The target is the ribonuclease P protein component from Spiroplasma.

Target sequence: MKKKYRLLKNYQFEKLIVNGKYVSNQEFFIYYFYRNDKGTIRVGISVPKKRVNKAFIRNKIKRQIKHMLNDVKKEWSIDIVVMVKKNYLNNDYNTNKISLLNLLKKVSMKEENK

Starting nanobody (VHH) binder, numbered sequentially along the chain: QLQLVESGGGLVQPGGSLRLSCEASGFNFEDAPMGWYRQAPGKQRELVAYIILNYYTGKADSVKGRFTISRDNAKNTVYLQMNSLRPEDTAIYYCAKGDGGIFSPRTLYWGKGTPVTVSS

Structure prediction before any mutation:
Amino acid sequence: MKKKYRLLKNYQFEKLIVNGKYVSNQEFFIYYFYRNDKGTIRVGISVPKKRVNKAFIRNKIKRQIKHMLNDVKKEWSIDIVVMVKKNYLNNDYNTNKISLLNLLKKVSMKEENK
Amino acid sequence: QLQLVESGGGLVQPGGSLRLSCEASGFNFEDAPMGWYRQAPGKQRELVAYIILNYYTGKADSVKGRFTISRDNAKNTVYLQMNSLRPEDTAIYYCAKGDGGIFSPRTLYWGKGTPVTVSS
């Protein structure tokens, strides 16, 4: 599968938490920042170690979320950090994908209104 | 309608411990970034520690190894456990709610504060 996005570096992740805004639903908490350049989406993914203590499960969740992001427009000058909430673990892949895309649609709509 | 009520401050000897509490209301607590700031007399307010959700935290270098932030979403409460207290920790401690960037004063809501004095 083609990778549609760039990954945030650690220092970019930290800057986003300091300067960004957030949205949330039952499955996700997303920090975001509009860059106002002509670049592409950059993504960070955080999964809680205490709740998901096995690394291979955390990596599976990160891979699932990366696949869901293939449906997001690549030409979007935004930085996001996707933080996984407890309810993610209670849902199948398609339910979580719909949840993520709906939340990112709200972020896109807020950009159009600024 | 938004309220942040700090408690647990007081007078303590050097090397002692205190646990601060901040009871919150009037907003969706579970999703709000929460933090503790402090202001000593004649000094600028400074970030002590912050927490996002129930697992992502940061703290100032000056309190590493001594202070721990936590939250209890069922009680709408944020805690600051302060151990190995020093005279330079003397300040008014403020609970803060983030509405975005945790370091930006314009995006934070503040409690009234709880005074902490570390002295013999």

Every structure and outcome described here is a computed prediction, and none is a measurement.

Q: The binder's N54, in CDR2, only grazes the target's R51. What does N54→D do?

A: The modelled interaction gets stronger, and this variant becomes the running best. D54 forms a salt bridge with R51. Aspartate is about the size of asparagine, so the added negative charge is the likely cause.

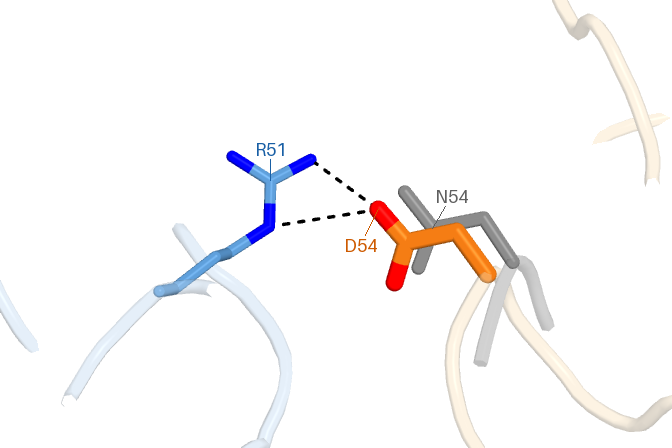
N54→D beside target R51, with the old side chain in gray, the new one in orange and the target in blue. Only one of the repeated predictions is pictured each time, with dashes for its possible hydrogen bonds; a bond that most other predictions lack is treated as absent in the text.

Q: Binder Y50 in CDR2 rests against target I17, and binder I102 in CDR3 against target I17 and Y31. How do Y50→F and I102→G fare together?

A: The pair scores above the running best, and both are kept. F50 stays on I17, while G102 only skims target G20, K21 and Y31. Binder Y56 reaches target S46, though hydrogen bonds from binder D31 and G101 to target S24 and G20 disappear. Phenylalanine may suit the nonpolar I17, or glycine may let CDR3 settle; their effects cannot be separated.

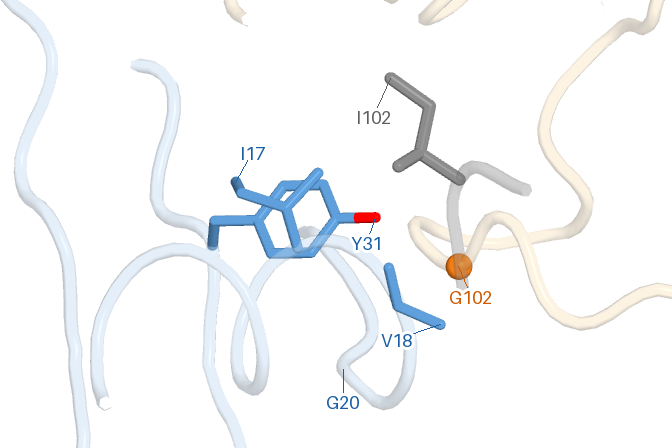
I102→G with target I17, V18, G20 and Y31.

Q: In CDR1, binder P33 lies against target Y22 and F29. What comes of P33→F?

A: Predicted affinity is about unchanged, so proline stays. F33 adds target I17 and Y31 to the existing contacts, and CDR3 gains backbone hydrogen bonds, but binder I52 loses Y31. The ring may partly take over a surface that was already covered.

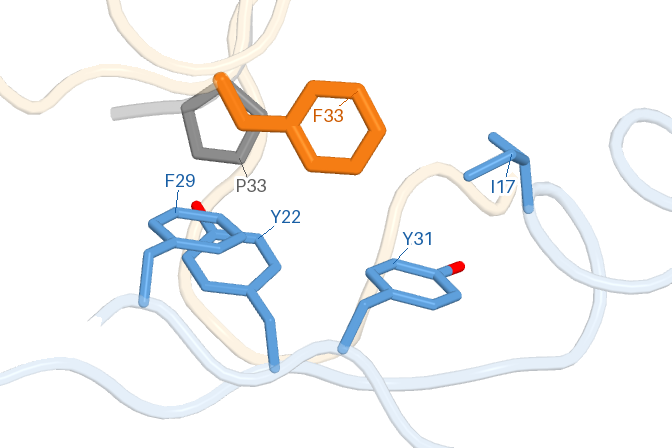
P33→F with target I17, Y22, F29 and Y31.

Q: Binder D99 in CDR3 has no consistent partner on the target. Does D99→T matter?

A: The substitution is predicted to be helpful and is carried forward. T99 lightly contacts target Y22, and binder F103 gains a backbone hydrogen bond with target I17. Removing an unpaired charge may help the loop lie against the target.

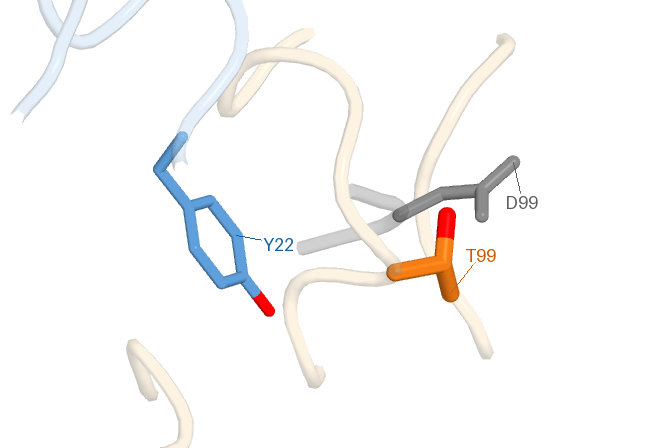
D99→T beside target Y22.

Q: Binder G58 in CDR2 also lacks a lasting target contact. What is the effect of G58→T?

A: The modelled interface deteriorates, and glycine is retained. T58 just reaches target E14, while binder F103 loses its packing against target I17. A branched side chain may nudge the binder out of position while adding little itself.

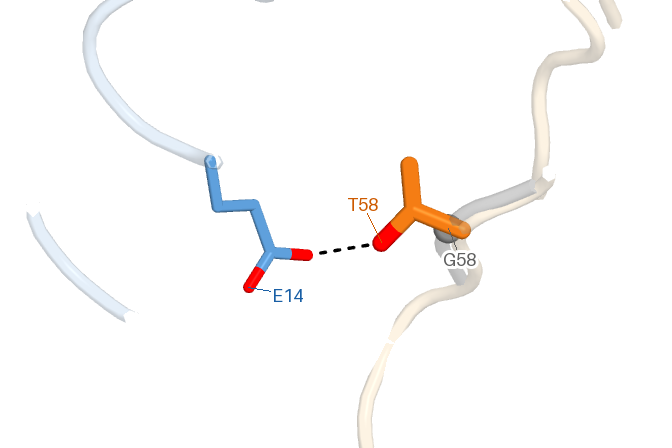
G58→T beside target E14.

Q: The backbone of binder G100, in CDR3, hydrogen-bonds with target Y22. What happens with G100→W?

A: The variant scores far below the running best and is dropped. The bonds from this position to Y22 vanish, and W100 merely brushes target K21. Binder Y55 also loses packing against target S46 and V47. The large indole ring is probably hard to accommodate here.

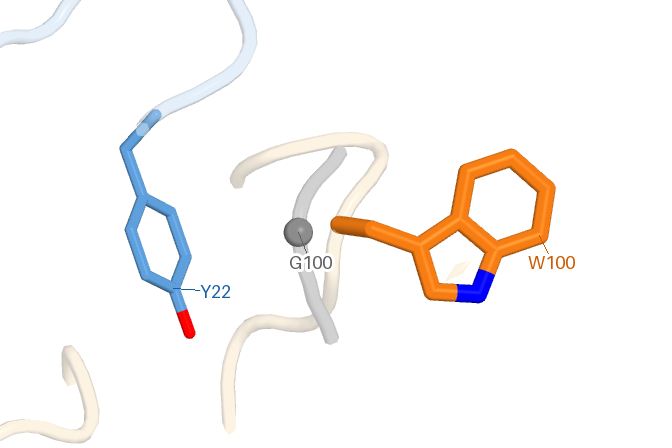
G100→W beside target Y22.

Q: Binder Y55 in CDR2 hydrogen-bonds to the backbone of target S46 and V84 and lies along S46, V47 and P48. How does Y55→R compare?

A: It is expected to reduce affinity sharply, so tyrosine stays. Of those contacts, R55 holds only P48. A flexible, charged arginine seems unable to replace a flat ring that positions its hydroxyl against the target's backbone.

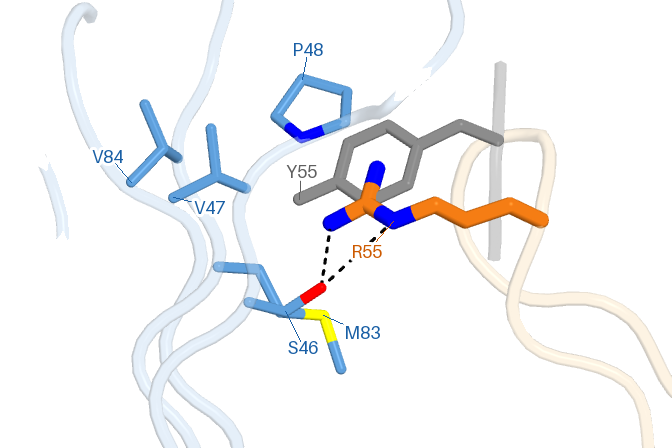
Y55→R with target S46, V47, P48, M83 and V84.

Q: Binder D31 in CDR1 forms a salt bridge with target K85. What follows from D31→L?

A: The modelled interaction gets much weaker, and the variant is set aside. L31 has only glancing contact with target F29 and K85, and binder Y55, G100 and F103 each lose a contact. Leucine cannot pair with lysine's charge, which probably loosens the wider interface.

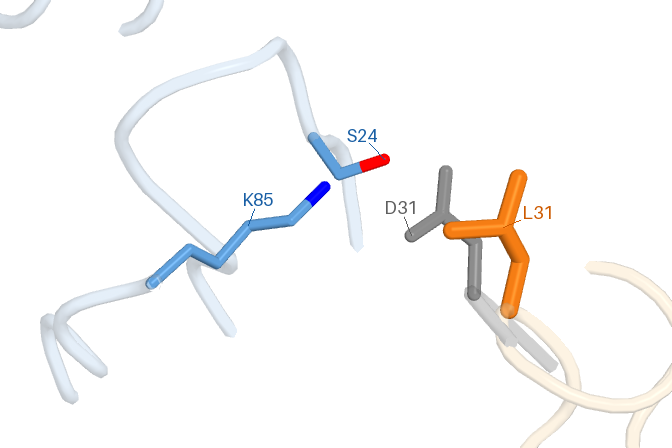
D31→L with target S24 and K85.

Q: And if the binder's same partner for target K85 is changed by D31→I?

A: This is predicted to be harmful, and D31 remains. I31 hardly engages target F29 or K85, and binder G100 loses its hydrogen bonds to target Y22. The missing salt bridge is again the likely cause.

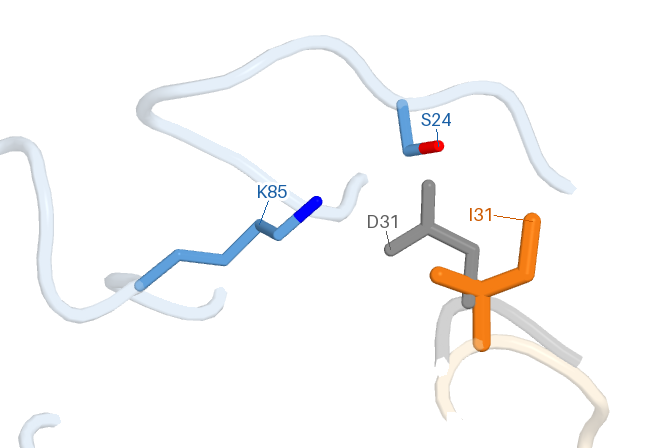
D31→I with target S24 and K85.

Q: Binder Y55 bonds to target S46 and V84, while the backbone of binder G98 in CDR3 bonds to target Y22. What do Y55→N and G98→F do together?

A: The modelled interface deteriorates greatly, and neither is kept. N55 retains only target P48, F98 scarcely meets Y22, and binder G100 and F103 lose backbone hydrogen bonds. Asparagine may be too short, and phenylalanine may distort CDR3, but the blame cannot be divided.

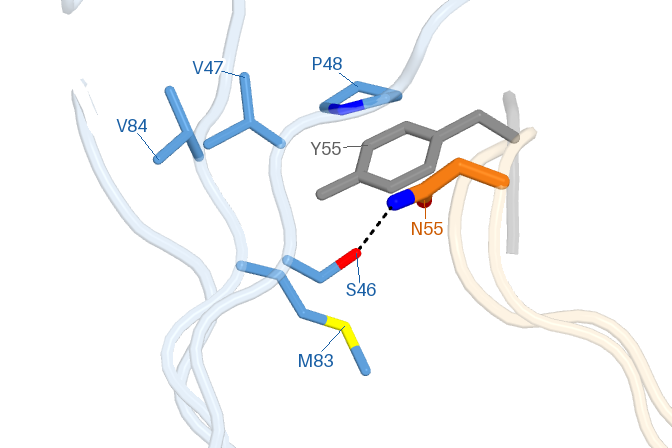
Y55→N with target S46, V47, P48, M83 and V84.

Q: Binder F103 in CDR3 leans on target I17 and makes backbone hydrogen bonds with I17 and V18. How does F103→N fare?

A: It scores below the running best and is not adopted. N103 makes no lasting target contact, and binder G102 loses its backbone bond with target G20. The nonpolar ring probably holds this stretch against the target's helix, allowing the backbone bonds to form.

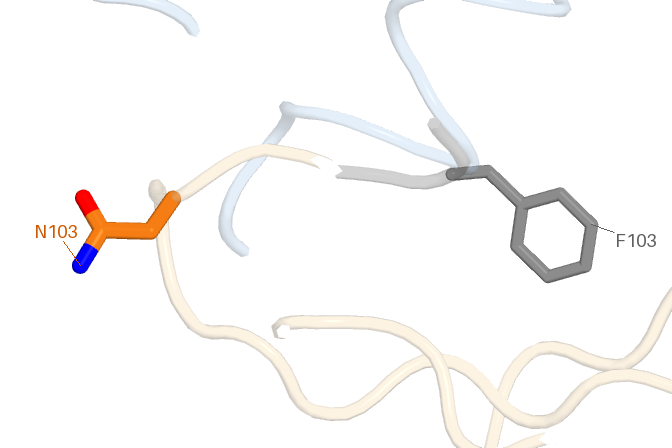
F103→N, with the old binder overlaid on the new pose and no target residue near enough to draw.

Q: Binder D31 pairs with target K85, and binder T99 grazes target Y22. What about D31→T with T99→L?

A: Together they are expected to reduce affinity, so the running best stands. T31 only skims target Y22 and F29, L99 finds no regular partner, and binder G100 loses a hydrogen bond to Y22. Loss of the salt bridge fits the earlier results at position 31, though L99 may contribute.

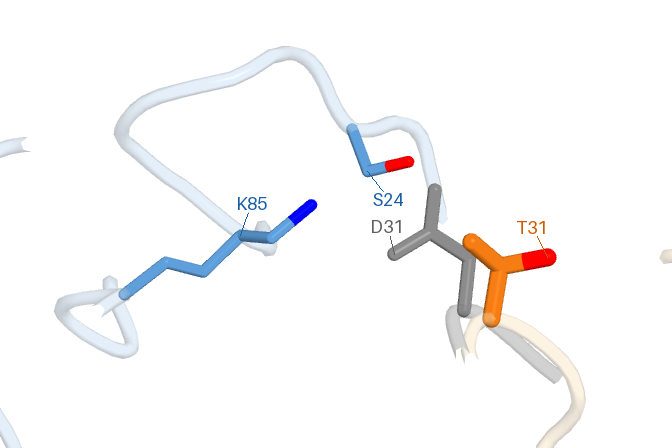
D31→T with target S24 and K85.

Q: With binder D31 bridging to target K85 and binder F103 holding target I17 and V18, what results from D31→I plus F103→P?

A: The combination is predicted to be very harmful and is discarded. The binder shifts on the target: I31 settles against target Y22 and F29, while P103 just brushes target K21. The salt bridge is gone, and proline lacks both an aromatic ring and a backbone NH. Disturbing both anchors may explain the shift.

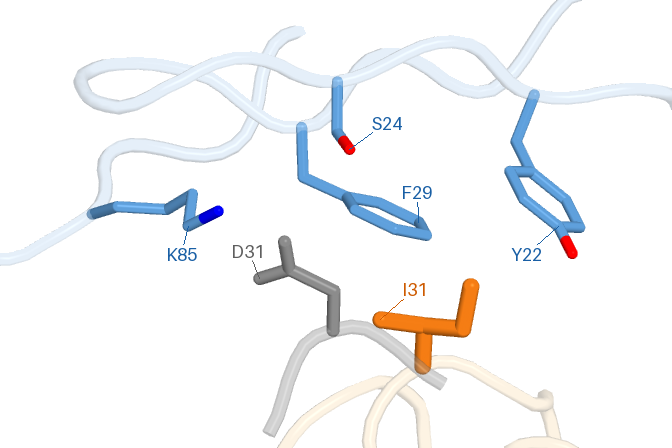
D31→I with target Y22, S24, F29 and K85.

Q: Binder Y55 covers target S46, V47 and P48 and bonds to the target's backbone. What does Y55→D bring?

A: The modelled interaction gets far weaker, and Y55 stays. D55 contacts target P48, K50 and R51 and forms a salt bridge with R51. That charge pair apparently cannot make up for the lost ring and the hydrogen bonds to target S46 and V84.

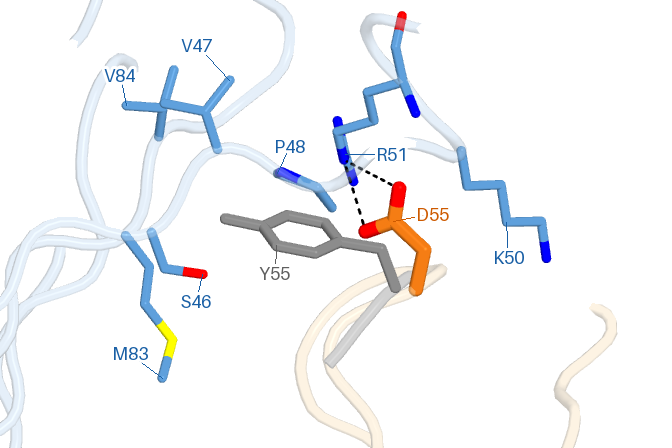
Y55→D with target S46, V47, P48, K50, R51, M83 and V84.

Q: Binder G100 bonds through its backbone to target Y22. How does G100→D turn out?

A: It is expected to enhance affinity and joins the running best. D100 lightly contacts target K21, and binder T99 now makes a backbone hydrogen bond to Y22 in its place. Binder G102 and F103 lose backbone bonds to target G20 and I17. Attraction to the lysine may help, but the contacts do not clearly explain the gain.

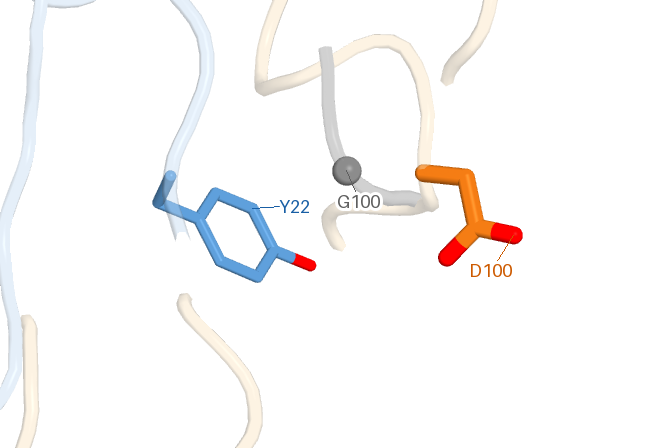
G100→D beside target Y22.

Q: Binder Y55 still lies along target S46 to P48, hydrogen-bonded to S46 and V84. What is predicted for Y55→W?

A: This variant scores far below the running best and is left behind. W55 rests against target S46, P48 and M83 without those hydrogen bonds, and binder Y56 loses target S46 and V81. An aromatic ring alone seems insufficient; tyrosine's size and hydroxyl probably both matter.

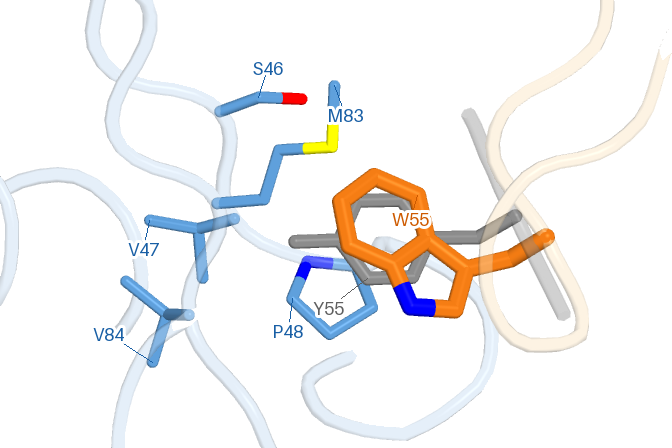
Y55→W with target S46, V47, P48, M83 and V84.

Q: Binder L53 in CDR2 sits against target F29 and K85, and binder T99 bonds to target Y22. What happens with L53→W and T99→F?

A: The modelled interface deteriorates severely, and neither substitution is retained. The binder cannot be placed reliably, so no new contacts can be described. Crowding by either large ring is plausible but remains a guess.

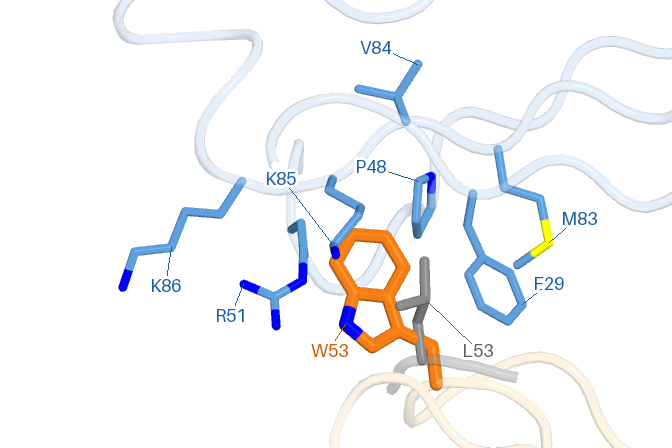
L53→W with target F29, P48, R51, M83, V84, K85 and K86.

Q: Binder S104 in CDR3 makes faint contact with target V18. What does S104→T change?

A: The modelled interaction gets weaker, so serine stays. T104 meets target N19, and binder I52 and Y56 gain contact with target I17. However, Y56 leaves target S46 and V81, and binder F103 loses its packing against I17. The extra methyl group may trade useful contacts for poorer ones.

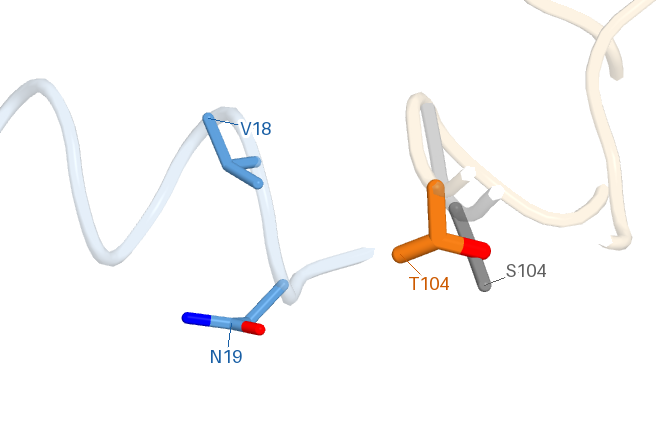
S104→T with target V18 and N19.

Q: Which design ranks highest overall?

A: The variant carrying N54→D, Y50→F, I102→G, D99→T and G100→D. It scores far above the starting design, and its interface is predicted with confidence.

Final sequence: QLQLVESGGGLVQPGGSLRLSCEASGFNFEDAPMGWYRQAPGKQRELVAFIILDYYTGKADSVKGRFTISRDNAKNTVYLQMNSLRPEDTAIYYCAKGTDGGFSPRTLYWGKGTPVTVSS

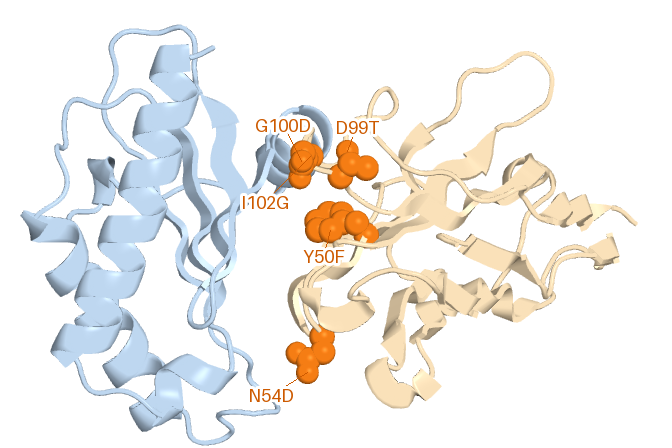
The final complex, with the target in pale blue, the binder in pale orange and side chains that differ from the start as orange spheres.

Q: What do the predictions favor in a binder for this target?

A: They favor tyrosine at binder position 55, lying along target S46 to P48 and bonding to the backbone of S46 and V84. Around it, nonpolar and aromatic side chains (binder P33, F50, I52, L53 and Y56) cover target F13, I17, Y22, F29, Y31, V81 and M83. Aspartates at binder positions 31 and 54 pair with target K85 and R51.

In CDR3, the predictions favor the compact residues G98, T99, D100 and S104, along with G102, which is tested only together with F50. The backbones of G98 and T99 bond to target Y22, while the ring of binder F103 rests on target I17.

They argue against replacing binder Y55, removing the charge at 31, giving up the ring at 103, or placing tryptophan at 100 or threonine at 58 or 104. Large rings at 53, 98 and 99 are also suspect, although each appears only in a paired substitution.